Interviewer: The target is 7,8-dihydroneopterin aldolase from Leptonema illini: MADRILIRDLRLRCLIGIHPEERETAQELRIHLTLFTDIRKAAASDFIGDAVDYQKVTEHILDFTETSSRLLLETLIEDMARMILVNFSAVEALQLRVEKPAALPLARFAGIEIERSRADFGI

The starting minibinder is: SYLERVRAFGQIVMRFAQENVDEYIRQVKALSSPGDRQALLREWIKRVRKYAEEEAKKRGADETLVELAVMYAVRYLKKKAKKALAQ

Backbone model:
Amino acid sequence: MADRILIRDLRLRCLIGIHPEERETAQELRIHLTLFTDIRKAAASDFIGDAVDYQKVTEHILDFTETSSRLLLETLIEDMARMILVNFSAVEALQLRVEKPAALPLARFAGIEIERSRADFGI
Amino acid sequence: SYLERVRAFGQIVMRFAQENVDEYIRQVKALSSPGDRQALLREWIKRVRKYAEEEAKKRGADETLVELAVMYAVRYLKKKAKKALAQ
């Protein structure tokens, strides 16, 4: 059973949505990520090079949201999952939820949550 | 493999960023306002994306490769500008 690294309520701004105003102004996204990996090597060595560096994971997500021009939340979350797995080879699988708080006037958020493994992307 | 394709296409777009990084740094240093620097970054993201999309058409690279390549090239530009401003 894989260990879990948790990143909860990461708040970043990103262009997302099909409406004209959404193409011009970045919106807040709230991101919840669970990385499935084995932490025992890092635990034994106490060396950051043996760990999945969650600060670097966060930096990659920031770079992703900063450069994204995607329209659909479905496309954004799928590509974000792929990006993480491509860049962090020790991550076997992940759970990823992206919330768009401004999407619905009567709801706290609209969002998508996925689970993906490396096999899902052929990597 | 897919990872080899990511690396190979990424290098193409990275070379473009490397060839233009001095111009980006010069433009960043000419600005004092964080807002102006953010606007400049947005313009450079568009420029890098345009290049990546043109190269992708020639090579049959998919949109995911384009998006990853743009992300890494822009990350490189930001890192170099941050270092240059710290000196």
């Amino acid at each position: 059973m894989a260990d879990r690294i948790l990143i909860r309520d990461l708040r970043l701004r990103c262009l997302i949505g099909i409406h004209p105003e959404e193409r011009e102004t970045a919106q807040e996204l709230r991101i919840h990520l669970t990385l499935f990996t084995d932490i025992r090597k890092a635990a034994a060595s106490d060396f950051i090079g043996d760990a999945v560096d969650y600060q670097k994971v966060t930096e990659h997500i920031l770079d992703f949201t900063e450069t994204s021009s995607r329209l659909l939340l479905e496309t954004l979350i799928e590509d974000m999952a792929r990006m993480i797995l491509v860049n962090f080879s020790a991550v076997e699988a992940l759970q990823l939820r992206v919330e768009k708080p401004a999407a619905l006037p009567l709801a706290r958020f609209a969002g998508i949550e996925i689970e993906r493994s490396r096999a899902d992307f052929g990597i | 493999s897919y990872l080899e394709r990511v690396r190979a296409f990424g290098q193409i777009v990275m070379r473009f960023a490397q060839e233009n990084v001095d111009e980006y740094i010069r433009q960043v240093k000419a600005l004092s306002s964080p807002g102006d620097r953010q606007a400049l970054l947005r313009e450079w993201i568009k420029r890098v994306r345009k290049y990546a999309e043109e190269e992708a058409k020639k090579r049959g690279a998919d949109e995911t490769l384009v998006e990853l390549a743009v992300m890494y090239a822009v990350r490189y530009l930001k890192k170099k500008a941050k270092k240059a401003l710290a000196q």

Designer: Every structure and binding outcome here is computed; none is measured.

Interviewer: Binder R49, on helix 2, hydrogen-bonds to the backbone of target T67. Does R49->S make this a weaker binder?

Designer: Yes, far weaker in the prediction, with no reliable placement on the target. Serine is probably too short to reach that backbone. We keep the starting design.

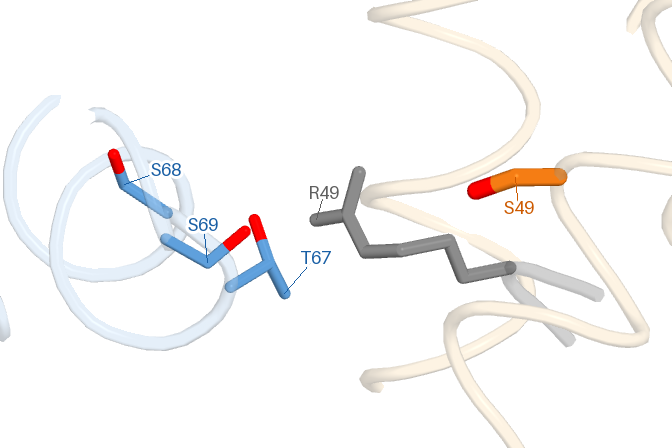
R49->S beside target T67, S68 and S69, with the old side chain gray, the new one orange and target residues blue. These views use one predicted model apiece and draw its polar contacts as dashes; the text follows the consensus of the predictions, so the two can differ.

Interviewer: Binder L3, on helix 1, rests against target V86, while binder E67, on helix 3, packs and forms a salt bridge with target R70. Do L3->K and E67->A improve recognition?

Designer: No, predicted recognition worsens, and the binder's position becomes uncertain. Either putting charge beside a valine or removing the salt bridge could be responsible. Neither change stays.

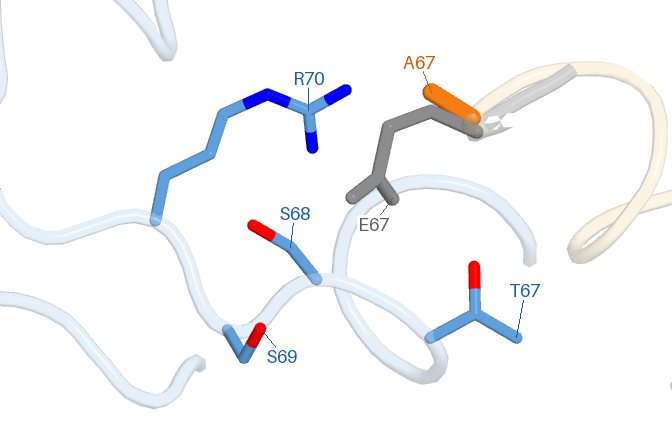
E67->A with target T67, S68, S69 and R70.

Interviewer: Binder L68, on helix 3, lies against target M83. Which direction does binding move with L68->F?

Designer: Sharply upward in the model, making this the best design so far. Phenylalanine touches target D79 as well as M83, so its broad ring probably covers that helix better. Nearby, binder T64 lets go of target R82, while binder E67 gains a hydrogen bond to the backbone of target S69.

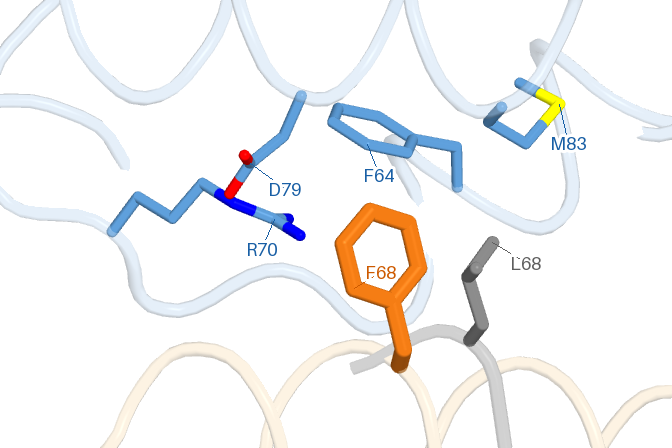
L68->F among target F64, R70, D79 and M83.

Interviewer: Binder E67 now engages both S69 and R70 in a target loop. Could E67->Y cost the binder some grip?

Designer: Yes, the predicted grip loosens greatly, so glutamate stays. Tyrosine still hydrogen-bonds to S69 and touches R70, but the salt bridge and backbone bond vanish, as does binder R49's bond to target T67. The loop seems to favor a negative charge.

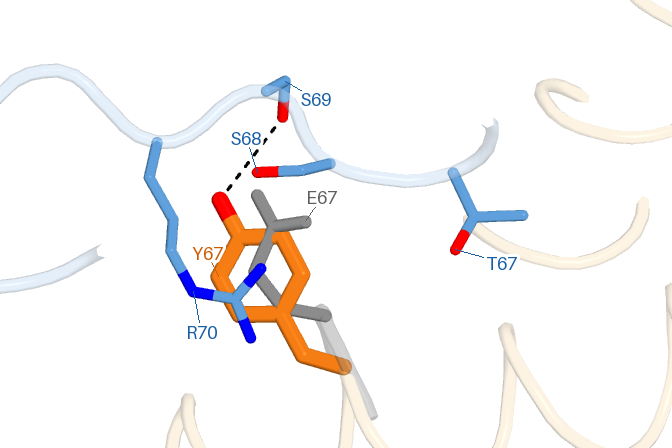
E67->Y with target T67, S68, S69 and R70.

Interviewer: Binder Q38 grazes target E66, and binder M71 nestles against target D63, F64 and M83. Would Q38->N with M71->R hurt the grip?

Designer: Yes, it should weaken binding severely, and we keep neither. No dependable complex emerges. I suspect arginine's charge suits F64 and M83 poorly, though Q38->N may contribute.

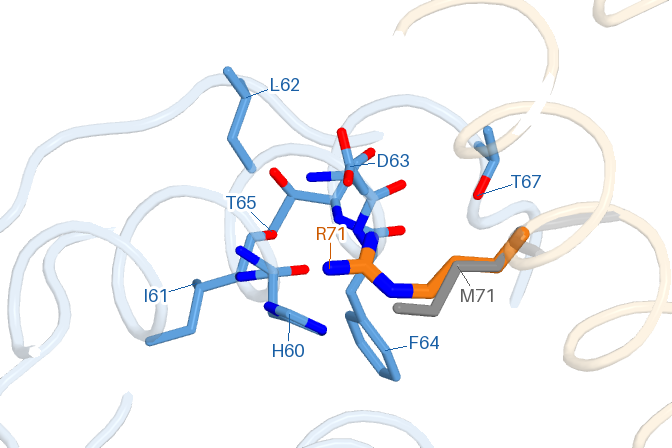
M71->R, overlaid on the earlier design's pose, near target H60, D63, F64 and T67.

Interviewer: On helix 3, binder E63 brushes target S69, and binder R75 packs against target H60 and D63, forming a salt bridge with the latter. Is E63->G with R75->M worth pursuing?

Designer: Yes, it is predicted to bind better and becomes the best design so far. Glycine has no lasting contact, while methionine keeps the packing on H60 and D63. The salt bridge appears dispensable, but I can't credit either change alone.

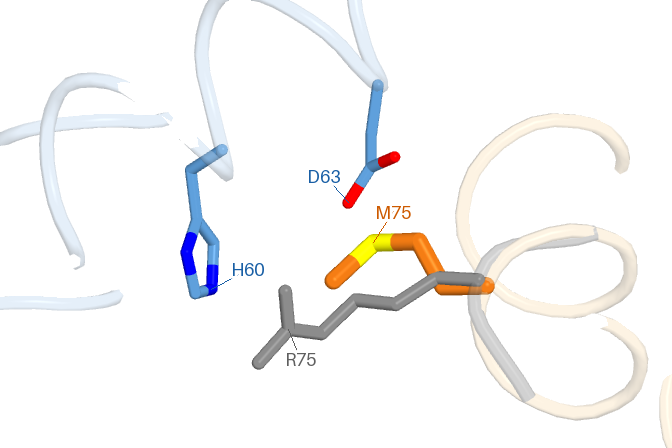
R75->M against target H60 and D63.

Interviewer: Binder I45 leans on target T67, and M71 still sits against target D63, F64 and M83. Do I45->F and M71->W weaken binding?

Designer: Yes, drastically in the prediction, so both are dropped. The model finds no convincing arrangement. One or both rings may be too bulky for these spots.

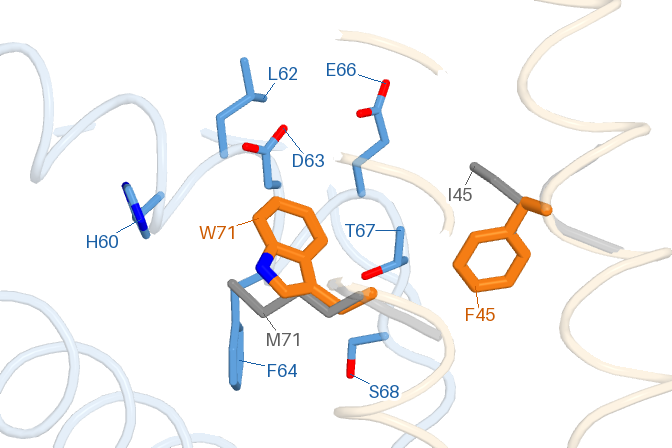
M71->W and I45->F, overlaid on the earlier design's pose, near target D63, F64 and T67.

Interviewer: Binder E67 holds target S69 and R70, and binder Y72 hydrogen-bonds to target N87. Do E67->L and Y72->N improve recognition?

Designer: No, computed recognition is far worse, and neither stays. Leucine settles against target F64, S68 and D79 instead, and asparagine loses N87. Binder F68 also leaves target D79. The new packing apparently cannot replace the lost polar bonds.

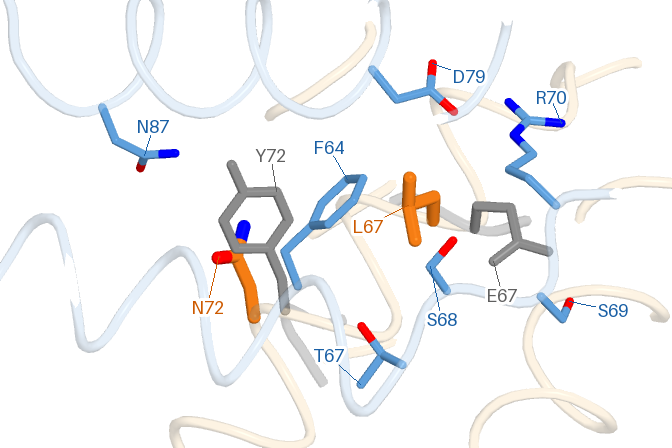
E67->L and Y72->N near target F64, S68, S69, R70, D79 and N87.

Interviewer: Binder Q11, on helix 1, has no persistent contact with the target. Which way does binding move with Q11->K?

Designer: Nowhere; the prediction stays about flat. Lysine makes no lasting contact either, which probably explains the indifference. We keep glutamine.

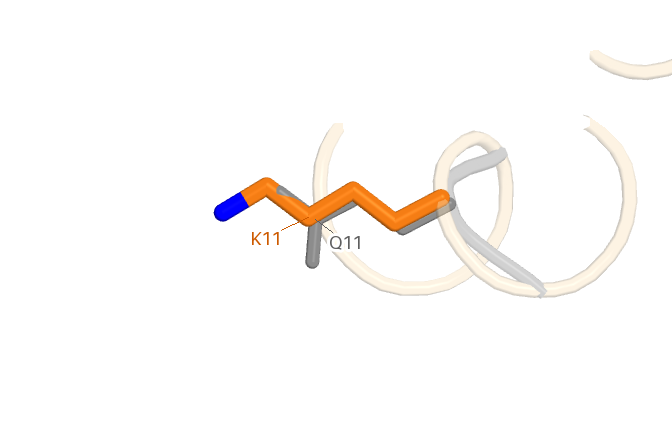
Q11->K, with no target residue close enough to draw.

Interviewer: Binder V70 skims target T67, and binder M75 covers target H60 and D63. Could V70->N with M75->S cost some grip?

Designer: Yes, the modelled grip loosens, so we keep neither. Asparagine still just skims T67. Serine hydrogen-bonds to D63 but gives up the packing, which may matter more, although V70->N could share the blame.

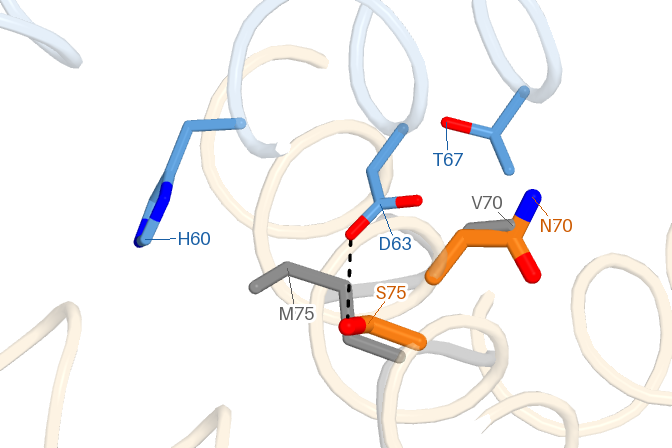
M75->S and V70->N with target H60, D63 and T67.

Interviewer: On helix 3, binder T64 only grazes target D79, and binder L65 makes no regular contact. Would T64->S with L65->E hurt the grip?

Designer: No, it should improve it, and this becomes the best design so far. Serine still grazes D79 and glutamate has no steady partner, so the contacts don't explain the gain.

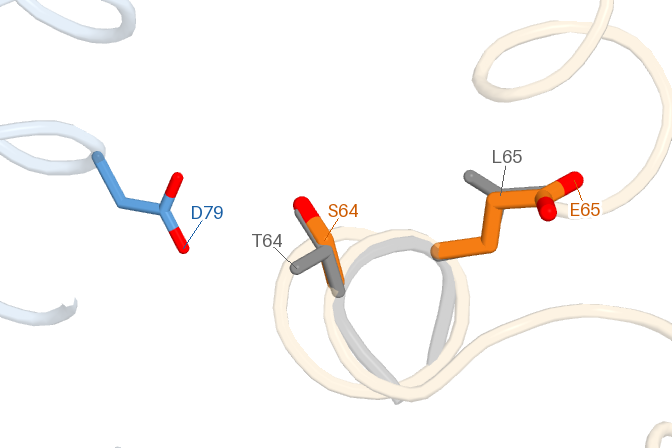
T64->S and L65->E near target D79.

Interviewer: Binder F68 now spans target D79, R82 and M83, and binder V74 rests on target T67. Is F68->N with V74->T worth pursuing?

Designer: No, it is expected to bind worse, so both are set aside. Threonine preserves the T67 contact, but asparagine merely brushes target R70. Losing the ring's packing is the likelier cause.

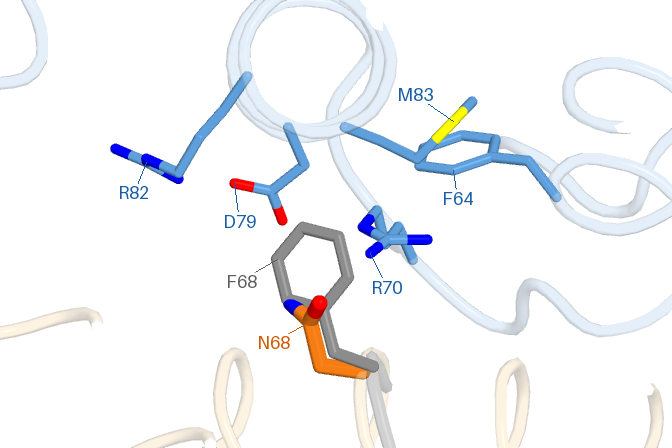
F68->N among target F64, R70, D79, R82 and M83.

Interviewer: Binder R49 bonds to the backbone of target T67, which binder V70 lightly touches. Do R49->T and V70->N make a weaker binder?

Designer: Yes, weaker by prediction, and neither is kept. Asparagine retains the light touch, but threonine has no stable contact. That again suggests position 49 needs reach, though V70->N appears in both this setback and an earlier one.

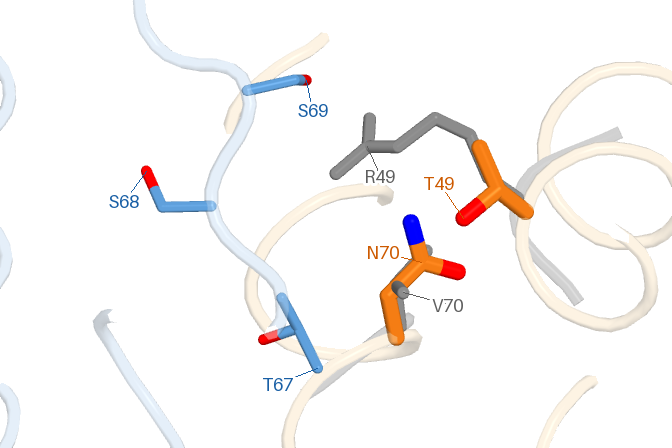
R49->T and V70->N beside target T67, S68 and S69.

Interviewer: On helix 2, binder L41 just reaches target E66, and R49 has its backbone bond to target T67. Do L41->Q and R49->M improve recognition?

Designer: No, predicted recognition falls steeply, so we drop both. Glutamine gains a hydrogen bond to E66, while binder Q38 loses the one it has by now. Methionine only brushes target T67 and S69. It is long but cannot donate a hydrogen bond, so length alone seems insufficient.

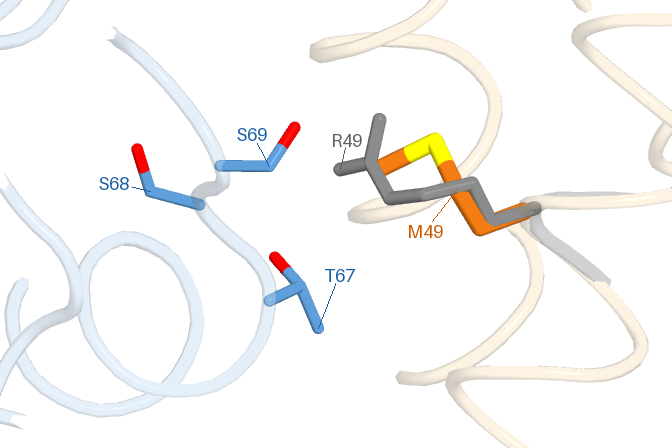
R49->M beside target T67, S68 and S69.

Interviewer: Binder I45 packs against target T67, whose backbone R49 holds. Where does binding go with I45->L and R49->N?

Designer: Downward in the model, so neither is carried forward. Leucine maintains the packing, but asparagine finds no steady partner. It can donate a hydrogen bond, yet probably falls short of the backbone.

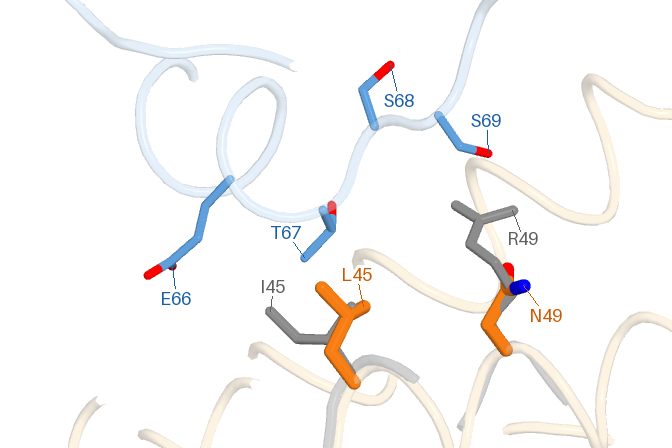
I45->L and R49->N near target E66, T67, S68 and S69.

Interviewer: Binder L3 lies on target V86, and binder E67 holds target S69 and R70. Could L3->R with E67->T cost some grip?

Designer: Yes, the computed grip loosens greatly, and both are discarded. Arginine leaves V86 and barely reaches target I123. Threonine hydrogen-bonds to R70 but loses the salt bridge and S69. Either loss could matter.

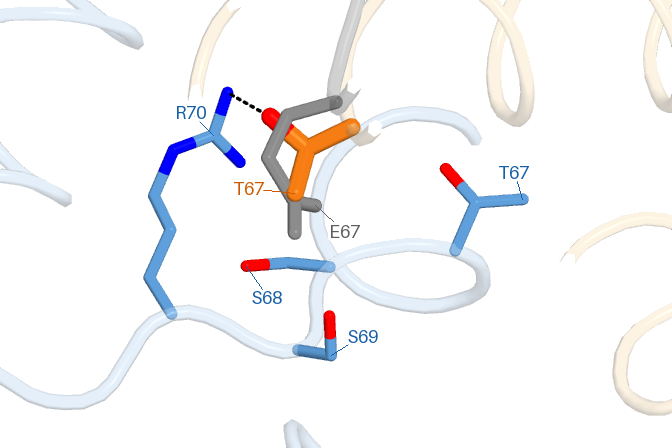
E67->T with target T67, S68, S69 and R70.

Interviewer: Which design is best overall?

Designer: The one carrying E63->G, T64->S, L65->E, L68->F and R75->M. It is predicted to bind far better than the start, with a confidently modelled interface.

Its sequence is: SYLERVRAFGQIVMRFAQENVDEYIRQVKALSSPGDRQALLREWIKRVRKYAEEEAKKRGADGSEVEFAVMYAVMYLKKKAKKALAQ

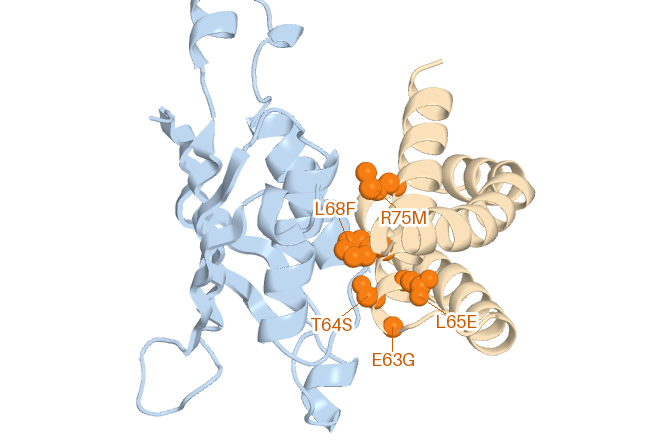
The final complex, with the target pale blue, the binder pale orange and side chains that differ from the start as orange spheres.

Interviewer: What does this target want from a binder?

Designer: The predictions favor a nonpolar core on helix 3: an aromatic ring at binder 68 over target D79, R82 and M83, and methionines at binder 71, against target D63, F64 and M83, and binder 75, against target H60 and D63. Alongside, they favor arginine at binder 49, long enough to bond to target T67's backbone, and glutamate at binder 67 for target S69 and R70. Single changes support the choices at 49, 67 and 68; the others rest on paired changes.

Around that core, binder I45 and V74 pack on target T67, L3 on target V86 and Y2 on target R82. Binder Y72 hydrogen-bonds to target N87, and Q38 to target E66, while binder K78 forms salt bridges with target D63 and E66.

The predictions argue against losing the arginine at binder 49 or the acid at 67. More tentatively, avoid positive charge at binder 3 or 71, large rings at 45 or 71, and small polar side chains at 68 or 75.